# Minibinder design review: receptor-like protein kinase At3g47110

The target is receptor-like protein kinase At3g47110 from Malvaceae.

Target sequence: MIVRNLTTDQHALLEFKHQIIDPHNILANNWTINTSVCNWVGVSCASKHRRVNTLNLTNMNFTGTVPPQLGNLSFLVSLDLSHNNFHGHLPRELGQLSRLKLIELSSNFLSGEIPSWFGRLNKVLYLSLQNNNLTGTIPQSLAKMSNLQILDLKYNLVQGHIPPEISDLRNLKILRLAFNQLSGSVPSAIYNISSLHMISLAFNSLSGSLPEDMCRHFPNLEVRSLLKLEIF

Starting binder: MSNEKKKYRLYRAIYKKRKGDVIRTMYITFLEDLETGKIDALLIEIENTPLKPGLDFSNSTFKLEPPEEVEYSEKELSKLF

The two are predicted to dock like this:
């Protein structure tokens, strides 16, 4: 007997397969109508309700855009499409996936701005968009992701200021913003996030925001002058 | 990603400050680009340890290690930061 909700998952995944370019036929030979979705490569289902909860298709040389039909995988907890050749914008239909805990989209050619609809995904623990072609600014709505522990936006073309609302991410452990075009000052409240283990801000155009107490502790006048000039 | 190496001055500092019942330790790493004089990289690693009962840690402490001249490629920098 086919469960109606798993048929919805199957249809979404078959639309994904149809819309991407799979040059090594990884999906073509495995994702077939006469086989169980829960046994498909990269797919895992939850034991209780048997709905798709994990899609891991990392490093499969896929090309194309991310199909919006993935937004119909309503039980999805973990999405990993990293290390492929996906391009274009992230579809807003992914904002429907209210159960997501892990989003790993690193090392693709994704473009456009970081979507503000990520802010609706309040169960996400891990968000990586590292190493893409993303532009625009960091939306302040990312601060609504109250369970977020890891935010990795490294190696993009993101510009503008770091929103001070990022300090509202009280569970944040890792903030990686290196290799972007960020400007303005680092909001000092970020250093007060009690859970924070690491901040990486390398290779941006940021100014002036070590905690104020630190700047006076640099004993070399030349170093202190450089830090003041950069308003680091 | 370039494998060409650039020269930097590497700074490491340790900053400790009391935050309520914990000591917050910041391990600060940054690079000065020796051609431009600009700070090109910043990494801050943060550790919270409980304040031991009976010990008074009323202020902050700061230690700057001797700077080092180093060479890094962009590929190496990408792995570090």
């Amino acid at each position: 007997m086919i469960v109606r909700n798993l048929t919805t998952d199957q249809h979404a995944l078959l639309e994904f397969k149809h819309q991407i370019i799979d040059p090594h036929n990884i999906l073509a030979n495995n994702w077939t109508i006469n086989t169980s979705v829960c046994n498909w490569v990269g797919v895992s289902c939850a034991s209780k309700h048997r709905r798709v909860n994990t899609l891991n298709l990392t490093n499969m040389n896929f090309t194309g855009t991310v199909p919006p039909q993935l937004g119909n995988l309503s039980f999805l907890v973990s999405l990993d499409l990293s290390h492929n050749n996906f391009h274009g914008h992230l579809p807003r239909e992914l904002g429907q996936l209210s159960r997501l805990k892990l989003i790993e989209l690193s090392s693709n050619f994704l473009s456009g701005e970081i979507p503000s609809w990520f802010g609706r995904l309040n169960k996400v623990l891990y968000l990586s968009l590292q190493n893409n072609n993303l532009t625009g600014t960091i939306p302040q709505s990312l601060a609504k992701m109250s369970n977020l522990q890891i935010l990795d936006l490294k190696y993009n073309l993101v510009q503008g200021h770091i929103p001070p609302e990022i300090s509202d991410l009280r569970n944040l452990k890792i903030l990686r913003l290196a290799f972007n075009q960020l400007s303005g000052s680092v909001p000092s409240a970020i250093y007060n996030i009690s859970s924070l283990h690491m901040i990486s801000l390398a290779f941006n155009s940021l100014s002036g925001s070590l905690p104020e107490d630190m700047c006076r502790h640099f004993p070399n006048l030349e170093v202190r002058s450089l830090l003041k000039l950069e308003i680091f | 990603m370039s494998n060409e190496k650039k020269k930097y001055r590497l700074y490491r500092a340790i900053y400790k400050k009391r935050k309520g019942d914990v000591i917050r330790t910041m391990y600060i790493t940054f690079l000065e680009d020796l051609e431009t004089g600009k700070i090109d990289a910043l990494l801050i690693e943060i550790e919270n340890t409980p304040l031991k009962p009976g010990l008074d840690f009323s202020n902050s402490t700061f230690k700057l290690e001797p700077p080092e001249e180093v060479e890094y490629s962009e590929k190496e920098l990408s792995k570090l930061f």

Nothing here is measured: all structures and effects on binding are computed predictions.

## 1. R24F

For the R24F mutant, predicted affinity falls relative to the starting design. Binder R24 hydrogen-bonds to the backbone of target Y191 and I193, whereas the mutant cannot be placed reliably on the target. Phenylalanine has no side-chain donor, which probably costs a polar anchor.

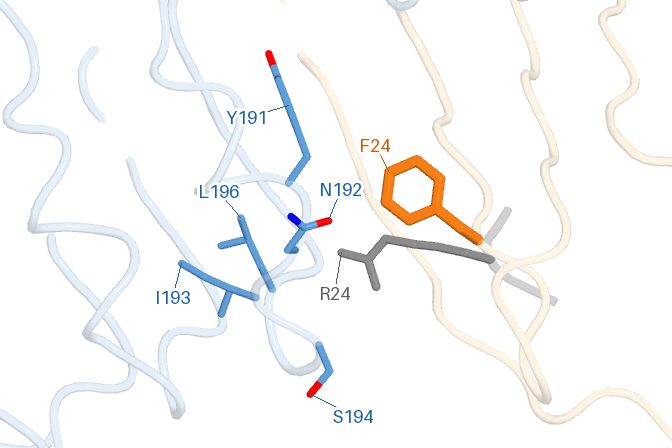
R24F near target Y191, I193 and S194, with the old side chain gray, the new one orange and target residues blue. Throughout, dashed lines are the polar contacts of just the one model drawn; the description keeps to bonds found in a majority of the models.

## 2. D40V

The predicted call on D40V is enhanced binding, and it becomes the current lead. Either residue lies against target F203 and pairs with its backbone, but valine plausibly suits both the strand and the aromatic neighbor better. The binder also shifts: its K17 gains a salt bridge to target E212, and its M26 and I44 reach target P211.

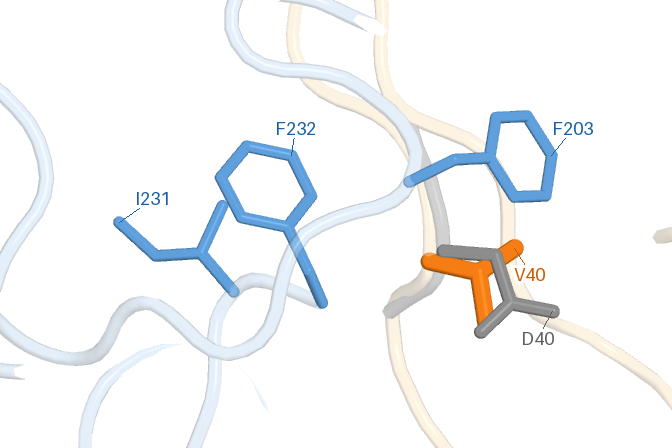
D40V beside target F203, I231 and F232.

## 3. S60P/E74H

S60P/E74H likely favors complex formation and takes over as the current lead. Binder loop position 60 gains contact with target H217. In the helix, H74 keeps glutamate's hydrogen bond to target Y155 and adds ring contacts with Y155 and F179. Binder F81 also gains a backbone hydrogen bond to target R176. Either mutation could be responsible.

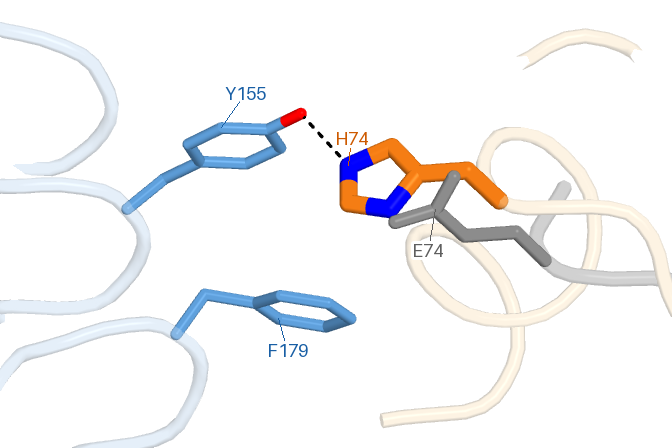
E74H beside target Y155 and F179.

## 4. I46V

Benchmarked against the current lead, I46V ranks about equally for predicted binding and is not kept. Valine preserves the contacts with target L196 and H197, including the backbone pairing, so isoleucine's extra carbon seems dispensable.

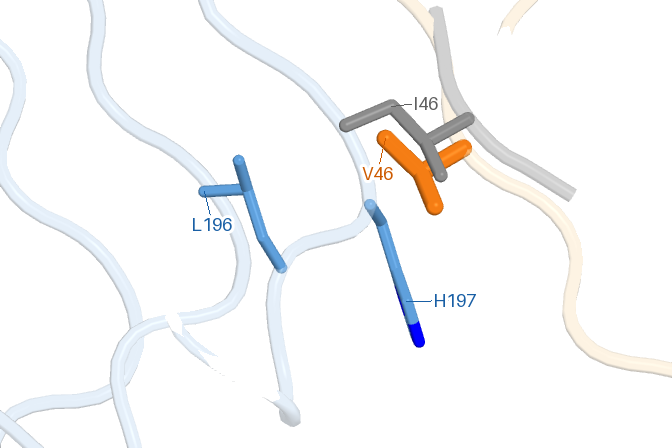
I46V beside target L196 and H197.

## 5. K17L/M26Q/L42E/L77D

K17L/M26Q/L42E/L77D is expected to lower affinity sharply, and no dependable bound arrangement emerges. In the current lead, K17 forms a salt bridge, here with target D213, while M26 touches target P211, L42 pairs with target L201, and L77 meets target F203. Losing the charge pair and making hydrophobic positions polar could both hurt.

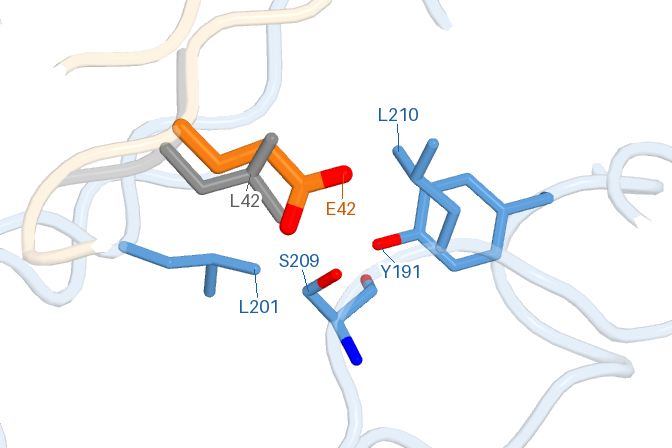
L42E near target Y191, L201 and L210.

## 6. L43W

L43W is, in summary, a large predicted setback. Tryptophan still sits against target M198 and S200, but binder F81 loses its backbone bond to target R176. The bulky indole may crowd the binder's C-terminus.

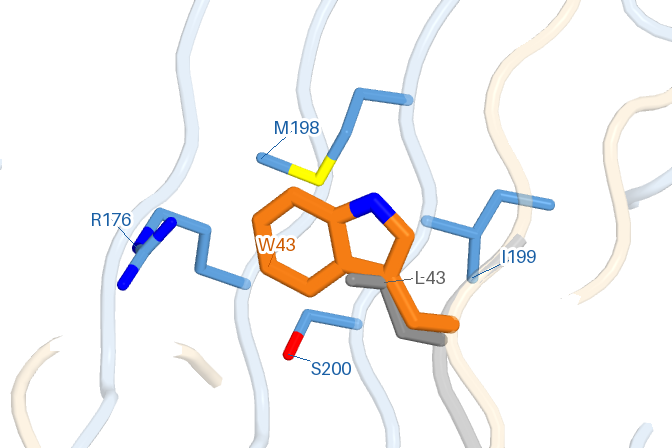
L43W beside target R176, M198 and S200.

## 7. R24F/K38R/L43K/F62S

For R24F/K38R/L43K/F62S, predicted affinity falls far below the current lead's. F24 only grazes target Y191, giving up arginine's hydrogen bonds. Position 38 leaves target F232, and K43 keeps target M198 but not S200. S62 hydrogen-bonds to the backbone of target H217 and F218 but loses V223. R24F is unfavorable alone, though the others may add to the drop.

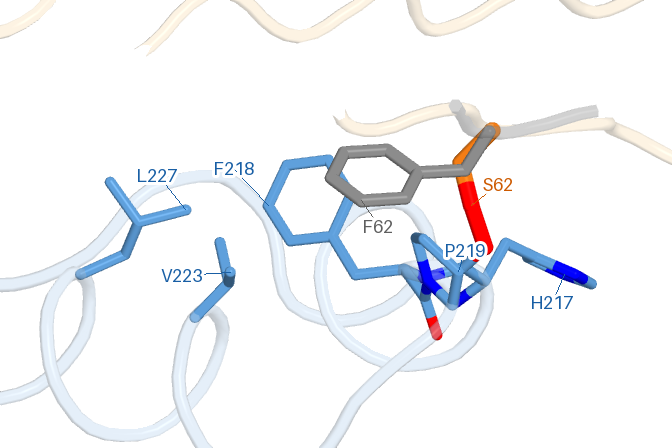
F62S near target H217, F218 and V223.

## 8. S78G

The prediction for S78G is essentially unchanged binding, and the current lead stays. Glycine gives up contact with target Y155 but keeps the hydrogen bond to target K154, which uses the binder's backbone. The serine side chain apparently adds little.

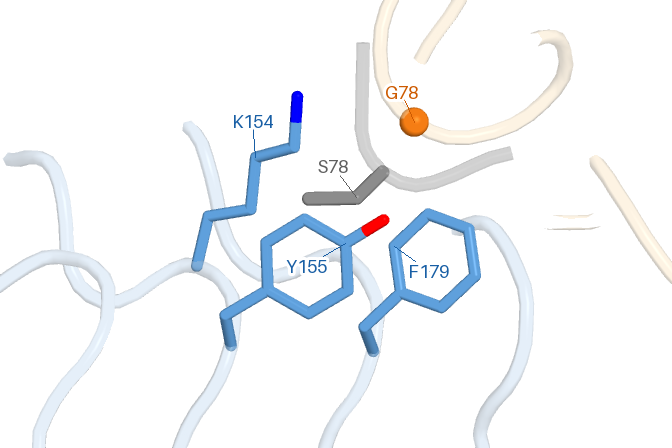
S78G near target K154, Y155 and F179.

## 9. H74G/F81L

H74G/F81L likely disfavors complex formation strongly. Glycine abandons histidine's contacts with target Y155 and F179. L81 touches target F179, A202 and F203 and keeps its backbone bond to S200, but not to R176. This mutant alone cannot separate the two effects.

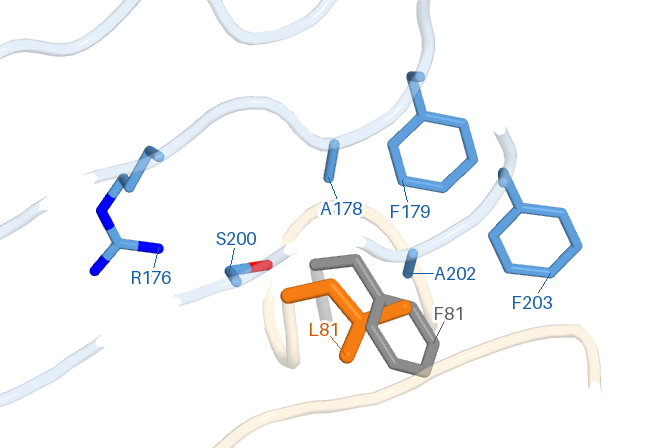
F81L among target R176, F179, S200, A202 and F203.

## 10. F81L

Benchmarked against the current lead, F81L alone ranks far lower for predicted binding. Leucine retains the backbone bonds to target R176 and S200 and adds F179 and F203 to its A202 contact, so the contacts do not explain the drop. The aromatic shape may matter, and this mutation could account for the previous result without H74G.

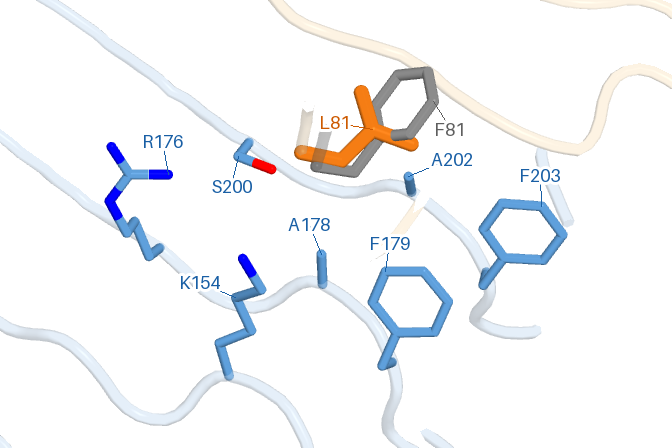
F81L near target K154, R176, F179, S200, A202 and F203.

## 11. Y15I

Y15I in the binder's first strand is expected to lower affinity greatly. Tyrosine spans target M214 and F218, while isoleucine keeps M214 but trades F218 for H217. A broad ring probably covers this hydrophobic patch better than a short, branched side chain.

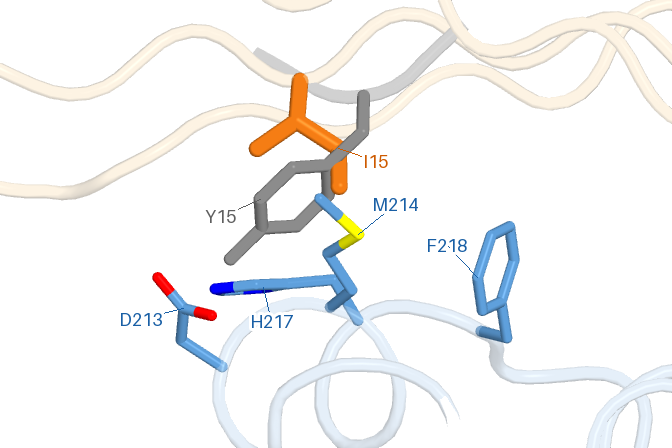
Y15I beside target M214, H217 and F218.

## 12. L77I

L77I amounts to a major predicted setback. Isoleucine keeps target F203 and adds F179, but binder H74 moves toward F203 and loses target Y155, including the hydrogen bond. Binder F81 also lets go of target R176. The cost seems to come from disturbing neighbors at the helix's end.

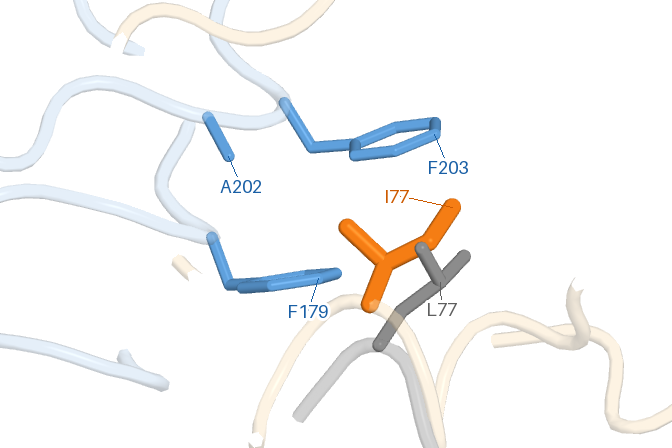
L77I beside target F179, A202 and F203.

## 13. K19E/I44L/E45M/P60T

With K19E/I44L/E45M/P60T, predicted affinity falls relative to the current lead. Glutamate cannot donate lysine's hydrogen bond to the backbone of target N192. L44 keeps target Y191 and the pairing with I199 but loses P211. M45 settles against target M198, while T60 only brushes target H217. No single cause is isolated.

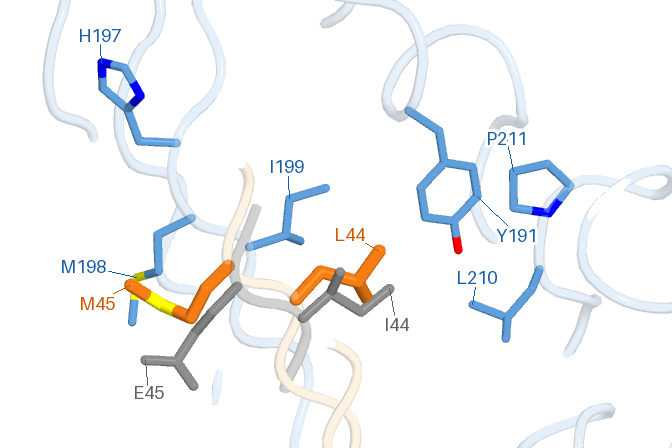
I44L and E45M near target Y191, M198, I199 and P211.

## 14. K19D/E45A

The predicted call on K19D/E45A is reduced binding. Position 45 only skims target H197 and M198 with either residue, while D19 loses the bond to target N192. Since both mutants with an acidic residue at 19 fare worse, it is the likelier cause, though never tested alone.

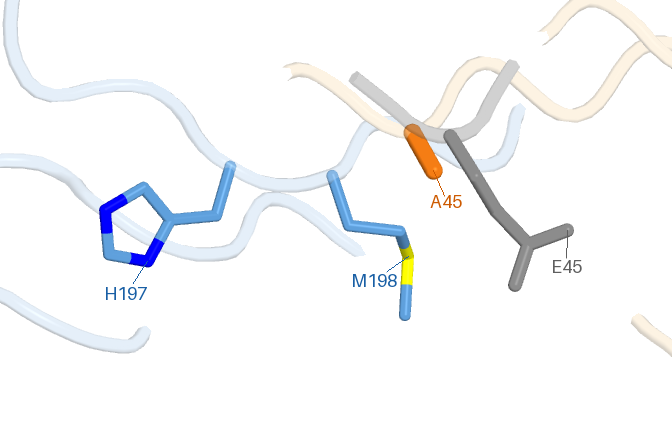
E45A beside target H197 and M198.

## 15. Y8W

Y8W likely disfavors complex formation. Tryptophan makes fuller contact with target F203 than tyrosine does, but binder H74 also turns to F203, leaving target Y155 and F179. As with L77I, a local gain seems to be outweighed by displacing the histidine.

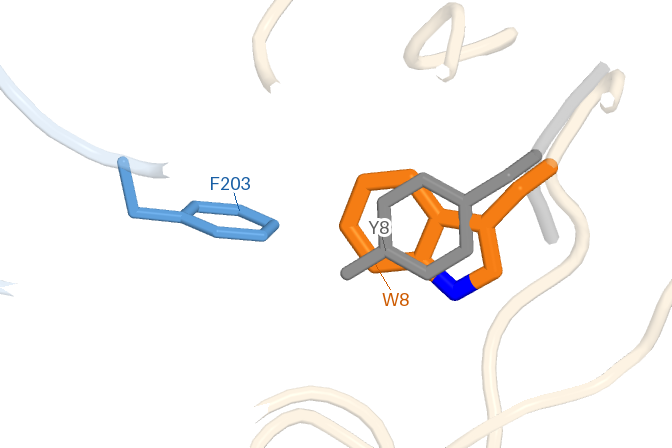
Y8W beside target F203.

## 16. K19N/L31Y/F62W/L77V

Against the current lead, K19N/L31Y/F62W/L77V ranks far lower for predicted binding. N19 loses target N192, and Y31 loses leucine's faint contact with target F203. W62 keeps target F218 and trades V223 for P219 and H217, hydrogen-bonding to the latter's backbone. V77 still meets F203, but binder H74 no longer rests against target Y155. The blame cannot be divided.

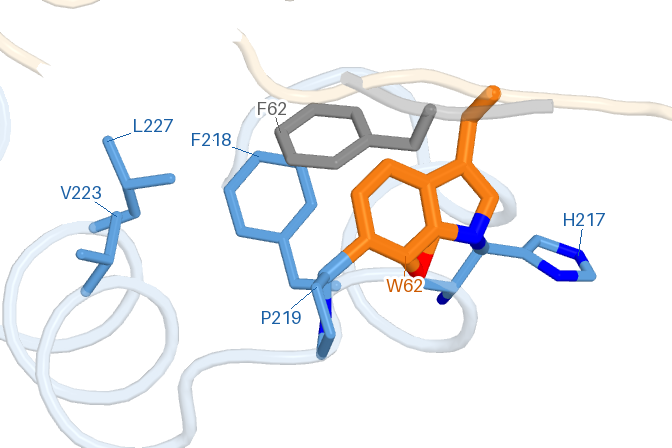
F62W near target H217, F218, P219 and V223.

## 17. F30L/A41G/I46V/L77T

F30L/A41G/I46V/L77T is expected to raise affinity and becomes the current lead. L30 keeps target L210 and exchanges L227 and L229 for F218, which binder Y11 and L64 also reach. G41 nearly leaves target A202, V46 retains its contacts, and T77 stays against target F203, joined by binder L31. Binder N48 and P60 lose target S194 and H217, respectively.

Smaller side chains may let the binder reseat around F218, but no single mutation earns the credit, and I46V alone is neutral. Threonine is β-branched like isoleucine and valine, so branching alone cannot explain the earlier losses at 77.

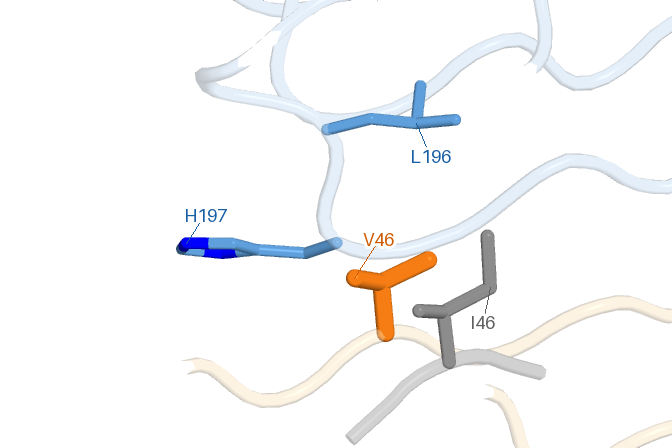
I46V beside target L196 and H197.

## 18. R24M

In sum, R24M is a predicted setback, and the current lead stands. Methionine is long and flexible but cannot replace arginine's hydrogen bonds to the backbone of target Y191 and I193, and it finds no lasting partner. Together with R24F, this suggests that the site needs a donor.

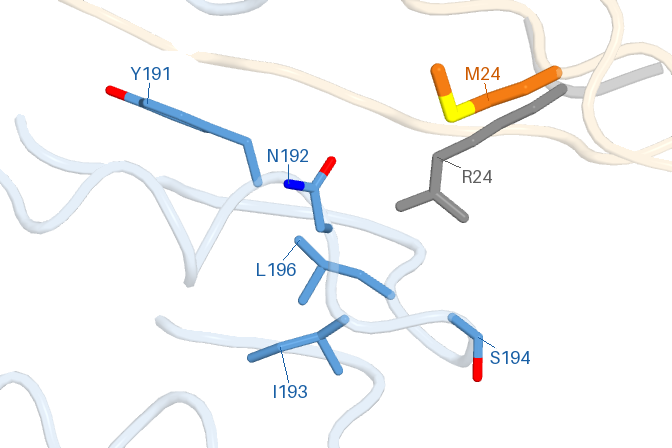
R24M near target Y191, I193 and S194.

## Final design

The best design is mutant 17, carrying F30L/D40V/A41G/I46V/S60P/E74H/L77T. Its predicted binding is far better than the starting design's, and its interface is modelled with confidence.

Final binder: MSNEKKKYRLYRAIYKKRKGDVIRTMYITLLEDLETGKIVGLLIEVENTPLKPGLDFSNPTFKLEPPEEVEYSHKETSKLF

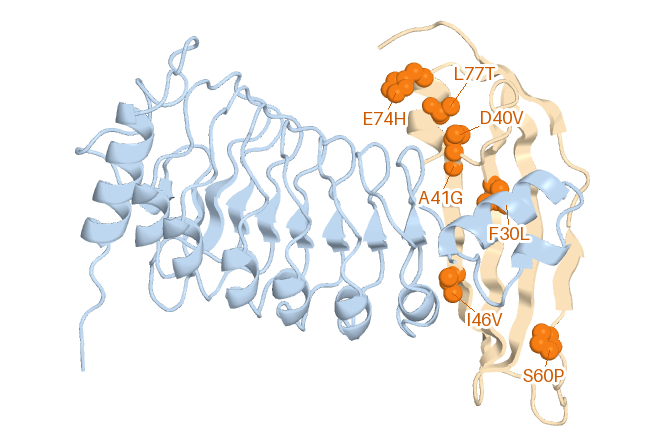
The final complex, with the target pale blue, the binder pale orange and side chains that differ from the start as orange spheres.

## What this target wants

The predictions favor a binder strand that pairs, through positions 40, 42, 44 and 46, with the backbone of target F203, L201, I199 and H197. Moderate hydrophobic side chains suit it: valine over aspartate at 40, leucine over tryptophan at 43, and either valine or isoleucine at 46.

They also favor hydrophobic cover over target L210, P211, M214 and F218, supplied by binder Y11, Y15, M26, I28, L30, F62 and L64, with a ring preferred at 15. Binder R24 should remain to donate hydrogen bonds to the target backbone. Lysines at 17 and 19 look worth keeping, although they are only changed alongside other mutations.

At the C-terminus, the favored arrangement has binder H74 against target Y155 and F179, T77 against target F203, and an aromatic F81 by target A202. Position 78 tolerates glycine. The changes to avoid are nonpolar residues at 24, tryptophan at 8 or 43, isoleucine at 15 or 77, leucine at 81, and probably acids at 19, 42 or 77. An added contact is predicted to be a poor trade when it pulls binder H74 away from target Y155.